Interviewer: The target is a Mor transcription activator domain-containing protein from Enterococcus.

Target sequence: MVEKELLNSFYQELAELLGEEAMLVFFEHYQGLVISVPKKLYSGKKLAERLAILPPIDLKTKQHLAQKYGYSQRQIERLIKEKQKEDFT

Starting nanobody: EVQLVESGGGLVQPGGSLRLSCAASGFTFSRYAMAWFRQAPGKEREFVAESLGEGVNAYGASVVGRFTMSRDDSKNTVYLQMNSLRAEDTAVYYCAARRFGSPPNEYSYWGQGTLVTVSS

Designer: Every structure and binding effect here is computed rather than measured.

Interviewer: Numbering sequentially along each chain, the first step makes L52W in the nanobody's CDR2 and R98F and P104R in CDR3. The start has no reliable pose to show contacts. Would this make binding worse or better?

Designer: Worse, by prediction. The pose stays uncertain, so contacts offer no explanation. The start remains the parent, our best design so far.

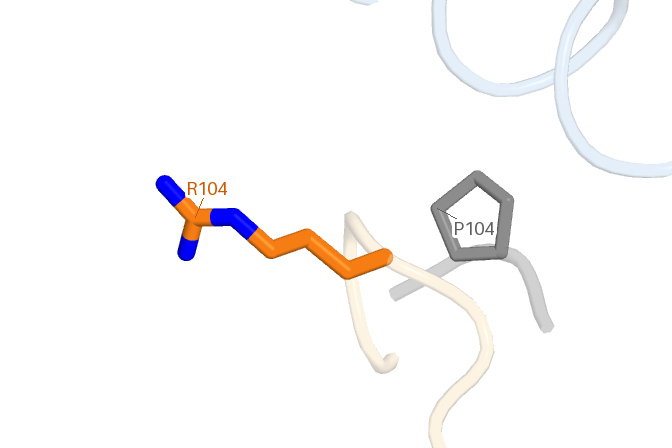
P104R, with the old binder overlaid on the new pose and no target residue near enough to draw; close-ups show old side chains gray, new ones orange and target residues blue. Here and below, any dashes link polar atoms that lie close in one sampled model; the text follows the consensus of the predictions, so the two can differ.

Interviewer: Would Y59M in CDR2 with N105K in CDR3, again without known contacts, help or hurt?

Designer: Help, in the model, and both carry forward. A pose emerges: M59 forms a backbone-to-backbone hydrogen bond with the target's V34, and K105 grazes its E28. Pairing with a target strand may anchor the binder, though neither change can be credited alone.

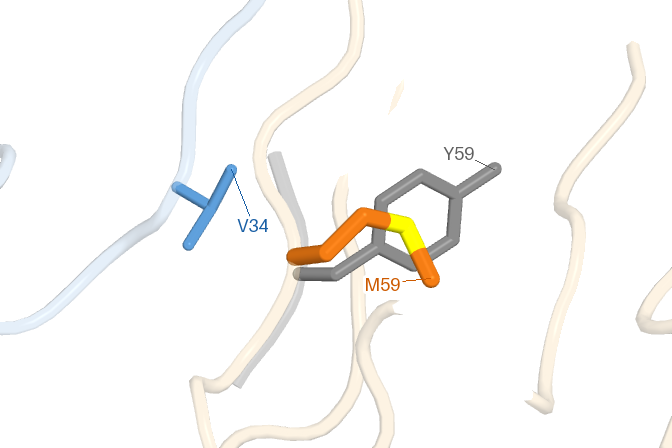
Y59M beside target V34.

Interviewer: E54 in CDR2 hydrogen-bonds to and rests against the target's S43, while P104 lies against its E28 and H29. What happens with E54L and P104L?

Designer: Predicted binding gets weaker, so the parent stays. No dependable pose remains, perhaps partly because leucine's side chain cannot hydrogen-bond to S43.

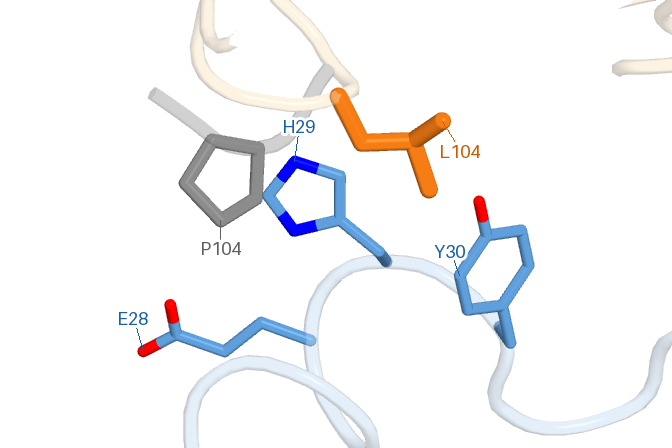
P104L with target E28, H29 and Y30.

Interviewer: Does binding get worse or better with P104T alone, replacing that same proline?

Designer: Better, the prediction says, and we keep it. T104 only brushes the target's H29, but K105 gains a hydrogen bond to that residue's backbone. Binder L52 and V56 settle against target Y30 and I35, respectively, while N57 loses its backbone bond to target S36. Removing the rigid proline may let the loop reseat.

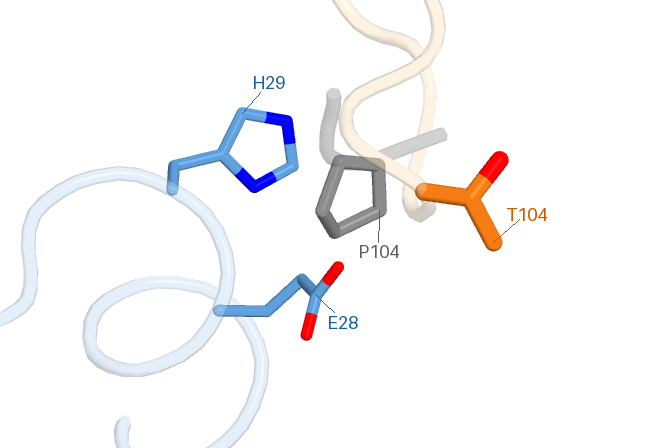
P104T with target E28 and H29.

Interviewer: Is it true that T104I, at that light contact with H29, would leave binding unaffected?

Designer: Yes, essentially unaffected in the model. Isoleucine brushes H29 too, although the new L52 and V56 packing disappears. Threonine's hydroxyl seems dispensable, but the parent keeps T104.

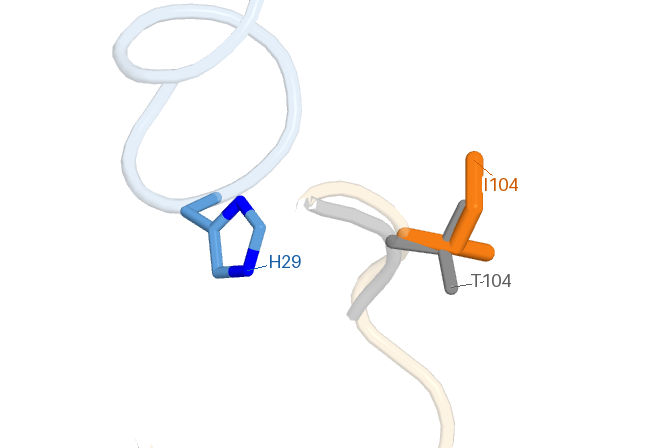
T104I beside target H29.

Interviewer: Is E54H, replacing the glutamate bonded to the target's S43, an improvement or a regression?

Designer: A large predicted regression, with no trustworthy pose, so E54 stays. Histidine may lack the reach for that bond, and glutamate's charge may suit the target's nearby K45 and K46.

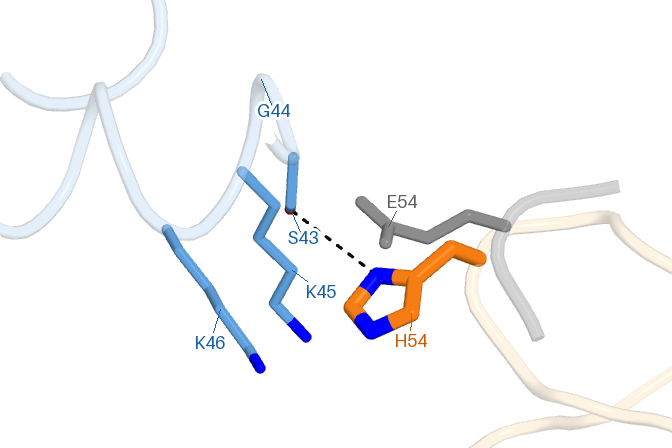
E54H with target S43, G44, K45 and K46.

Interviewer: V56 in CDR2 sits against the target's I35 and P38. Would V56F make binding worse or better?

Designer: Better, as computed, and it joins the parent. The ring spans target Y30, I35, V37 and P38, probably covering a hydrophobic patch too broad for valine. N57 regains its backbone bond to S36, while L52 stops packing against Y30.

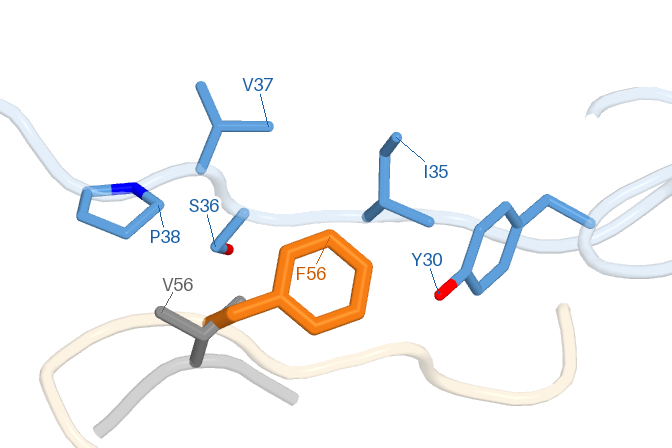
V56F with target Y30, I35, S36, V37 and P38.

Interviewer: The backbone of S102 in CDR3 hydrogen-bonds to the target's H29. Would S102K help or hurt?

Designer: Neither, really, by prediction, so the parent stands. Lysine keeps the bond, presumably because it needs only the main chain.

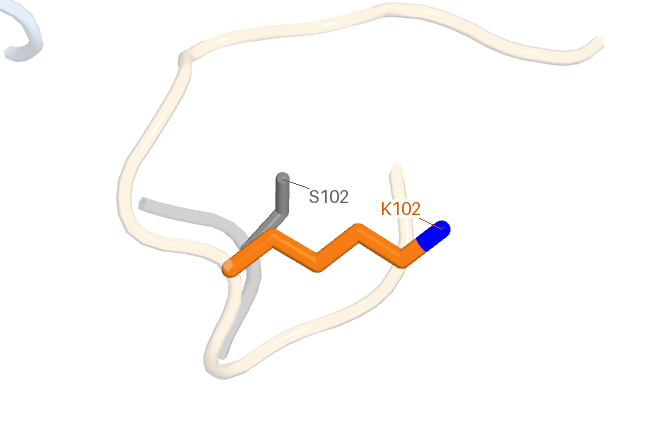
S102K, with no target residue near enough to draw.

Interviewer: In CDR2, E50 grazes target Y30, G55 skims S36, V37 and P38, and N57 pairs with S36. What happens with E50D, G55D and N57E?

Designer: Modelled binding gets much weaker, and all are dropped. D50 has no stable contact, D55 only brushes target P38 and S43, and E57 grazes V34 and I35 without the S36 bond. E54 also loses S43, and F56 loses V37. Added negative charge may unsettle the loop along this largely nonpolar stretch.

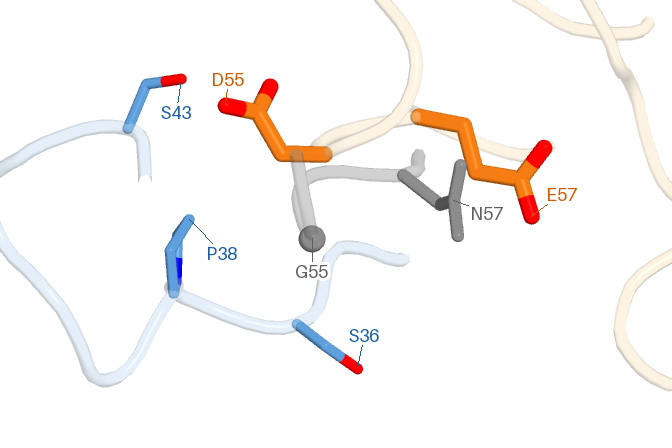
N57E and G55D with target S36, P38 and S43.

Interviewer: F56 covers the target's Y30, I35, V37 and P38. Is binding worse or better with F56R?

Designer: Much worse, most likely; the model no longer finds a convincing pose. A charged side chain probably suits that greasy patch poorly. F56 stays.

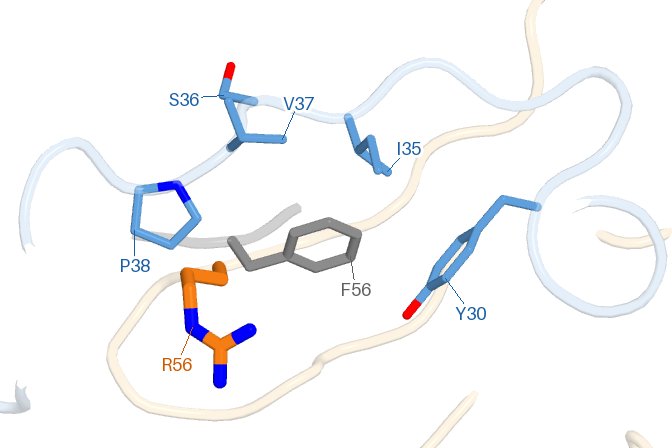
F56R with target Y30, I35, S36, V37 and P38.

Interviewer: L52 grazes target Y30, while N57 and S102 bond through their backbones to S36 and H29. Would L52T, N57T and S102K together leave binding unaffected?

Designer: No, predicted binding rises, and all three carry forward. Both bonds persist and T52 has no lasting contact, so contacts don't explain the gain. S102K was neutral alone, which hints at the threonines, perhaps through their preference for strand conformations.

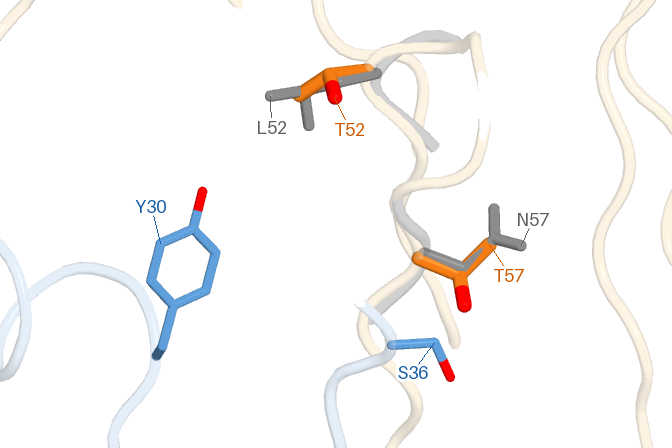
N57T and L52T with target Y30 and S36.

Interviewer: E50 lightly touches target Y30, and M59 pairs with V34. Is E50V with M59L an improvement or a regression?

Designer: A predicted regression, so neither is kept. L59 preserves the pairing, but V50 makes no stable contact. K105 loses its bond and packing at target H29, although T104 now leans on that residue. The weakened CDR3 hold may be the cost.

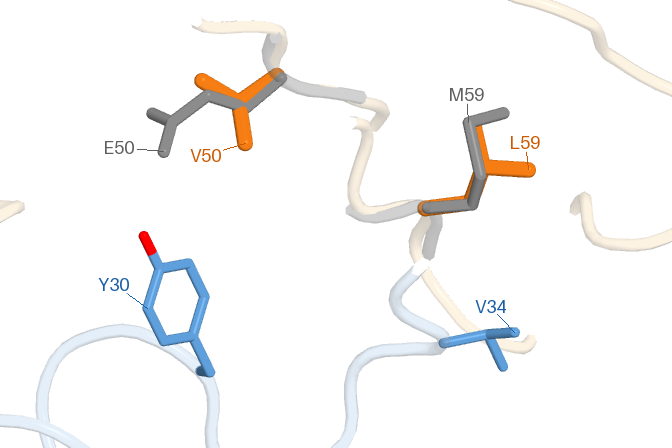
M59L and E50V with target Y30 and V34.

Interviewer: A58 in CDR2 nestles against target Y30 and L33, and P103 in CDR3 bonds through its backbone to H29. Would A58T with P103Y be worse or better?

Designer: Far worse, as modelled, and both are discarded. T58 adds contact with target I35, and Y103 reaches E21 and V25 while keeping its bond. Yet T57 loses its S36 pairing and F56 loses V37. The extra bulk may push the strands apart.

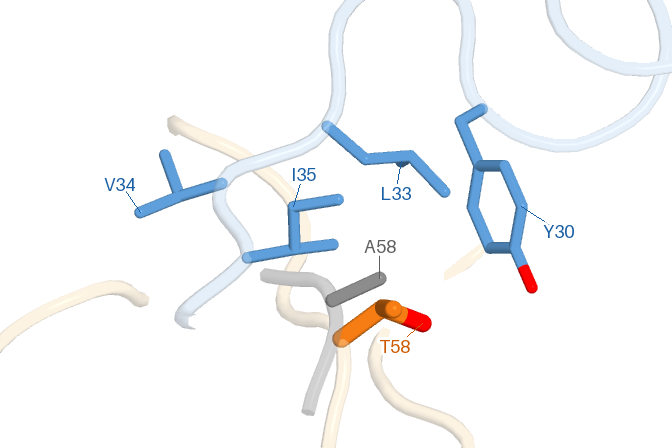
A58T with target Y30, L33, V34 and I35.

Interviewer: Would A58W with M59L help or hurt, at the positions touching target Y30 and L33 and pairing with V34?

Designer: Hurt badly, by prediction, so the parent stands. The pose becomes unreliable. Leucine kept the V34 bond earlier, so I suspect tryptophan is too large for alanine's space.

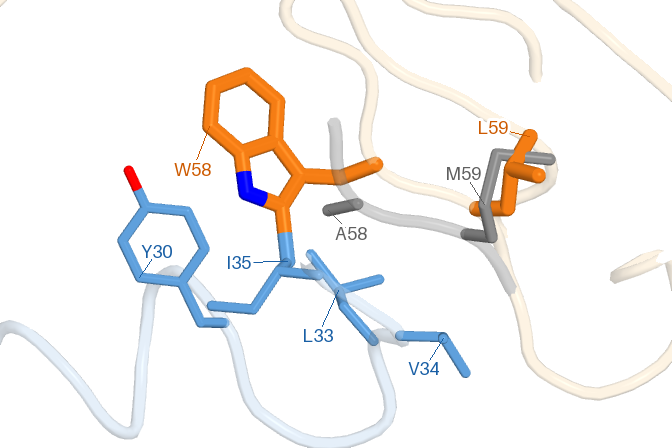
A58W and M59L with target Y30, L33, V34 and I35.

Interviewer: F56 fills the hydrophobic patch, and R98 grazes target H29 and Y30. What happens with F56L and R98L?

Designer: Computed binding falls sharply, and we keep neither. L56 reaches only Y30 and I35, L98 just brushes H29, and A58 loses Y30. Thinner coverage of the patch is a plausible cause, though R98L may contribute.

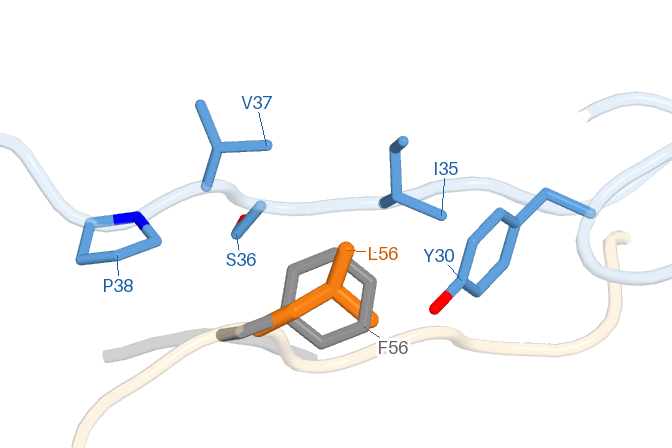
F56L with target Y30, I35, S36, V37 and P38.

Interviewer: G55 skims target S36 to P38, while K102 and P103 make backbone bonds to H29. Do G55F, K102E and P103Q make binding worse or better?

Designer: Much worse, the model suggests, so none is kept. F55 rests on P38 and E102 keeps its bond, but Q103 trades its own for packing against target V25. The T57 bond to S36 goes, as does packing of E54 on S43 and F56 on V37. The turn at 55 may need glycine, but that change isn't isolated.

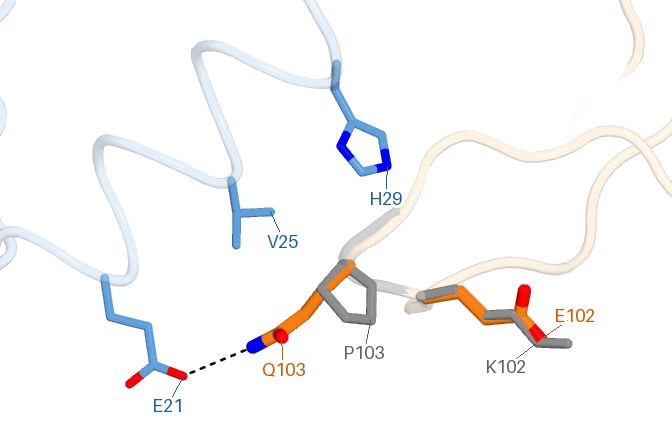
P103Q and K102E with target E21, V25 and H29.

Interviewer: Is it true that F56D with P103A, replacing the ring on the patch and the proline bonded to H29, would leave binding unaffected?

Designer: No, predicted binding drops steeply, and the parent stays. D56 packs only against target P38, and A103 merely skirts V25, E28 and H29. Both loops probably lose their grip.

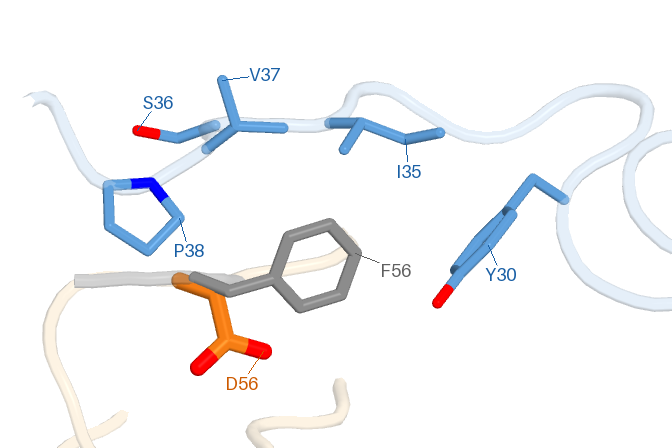
F56D with target Y30, I35, S36, V37 and P38.

Interviewer: Is M59V, at the backbone pairing with target V34, an improvement or a regression?

Designer: Neither; it is predicted to perform on par, and M59 stays. Valine keeps the bond, suggesting that the main chain matters most here.

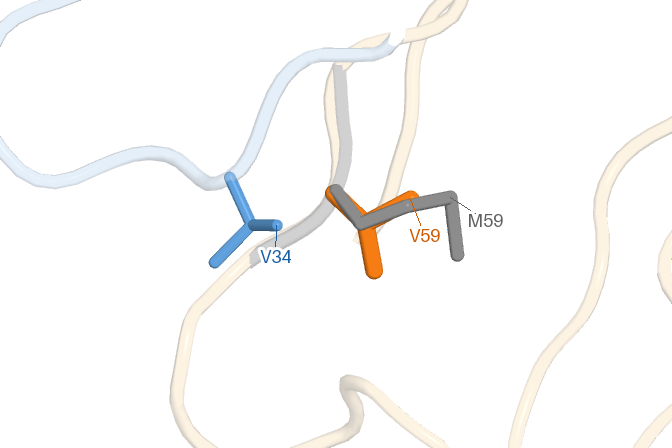
M59V beside target V34.

Interviewer: Would F56I, replacing the ring against target Y30, I35, V37 and P38, make binding worse or better?

Designer: Far worse, by prediction, so F56 remains. Isoleucine touches Y30, I35 and V37 but misses P38. Hydrophobicity alone seems insufficient without the ring's breadth.

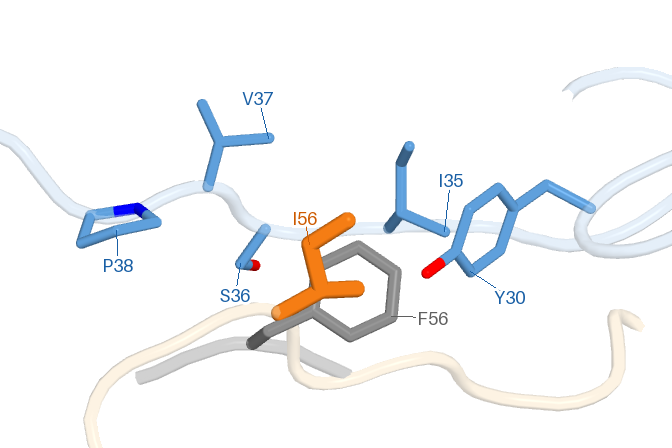
F56I with target Y30, I35, S36, V37 and P38.

Interviewer: Which design comes out best overall?

Designer: The one carrying L52T, V56F, N57T, Y59M, S102K, P104T and N105K. It is predicted to bind far better than the start, with moderate confidence in the modelled interface.

Final sequence: EVQLVESGGGLVQPGGSLRLSCAASGFTFSRYAMAWFRQAPGKEREFVAESTGEGFTAMGASVVGRFTMSRDDSKNTVYLQMNSLRAEDTAVYYCAARRFGKPTKEYSYWGQGTLVTVSS

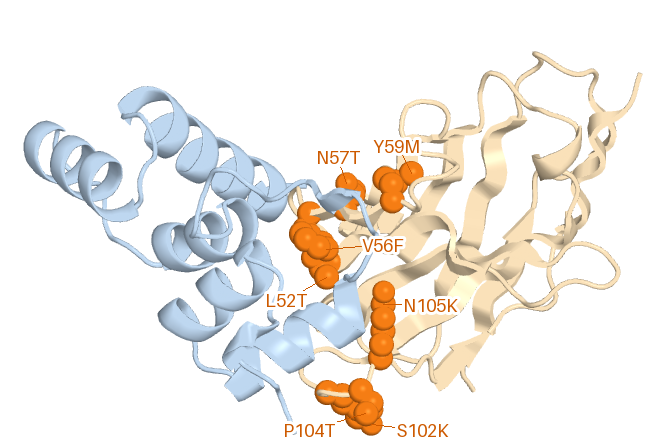
The whole final complex, with the target pale blue, the binder pale orange and side chains that differ from the start as orange spheres.

Interviewer: So what does this target want from a binder?

Designer: The predictions favor a CDR2 that pairs with the target's strand, binder 57 to S36 and 59 to V34, with methionine or valine serving at 59. They favor phenylalanine at 56 across target Y30, I35, V37 and P38, glutamate at 54 for S43, and probably a small alanine at 58 against Y30 and L33. Framework F47 and V64 add hydrophobic packing on target L33 and V34.

In CDR3, they favor holding the target's H29 through the backbones of 102 and 103 and through K105. Serine or lysine serves at 102, and threonine or isoleucine at 104, where proline does less well.

Avoid charged or smaller aliphatic residues at 56, and histidine at 54. Be wary, too, of enlarging 55 or 58 or replacing P103, though that evidence comes only from combined changes.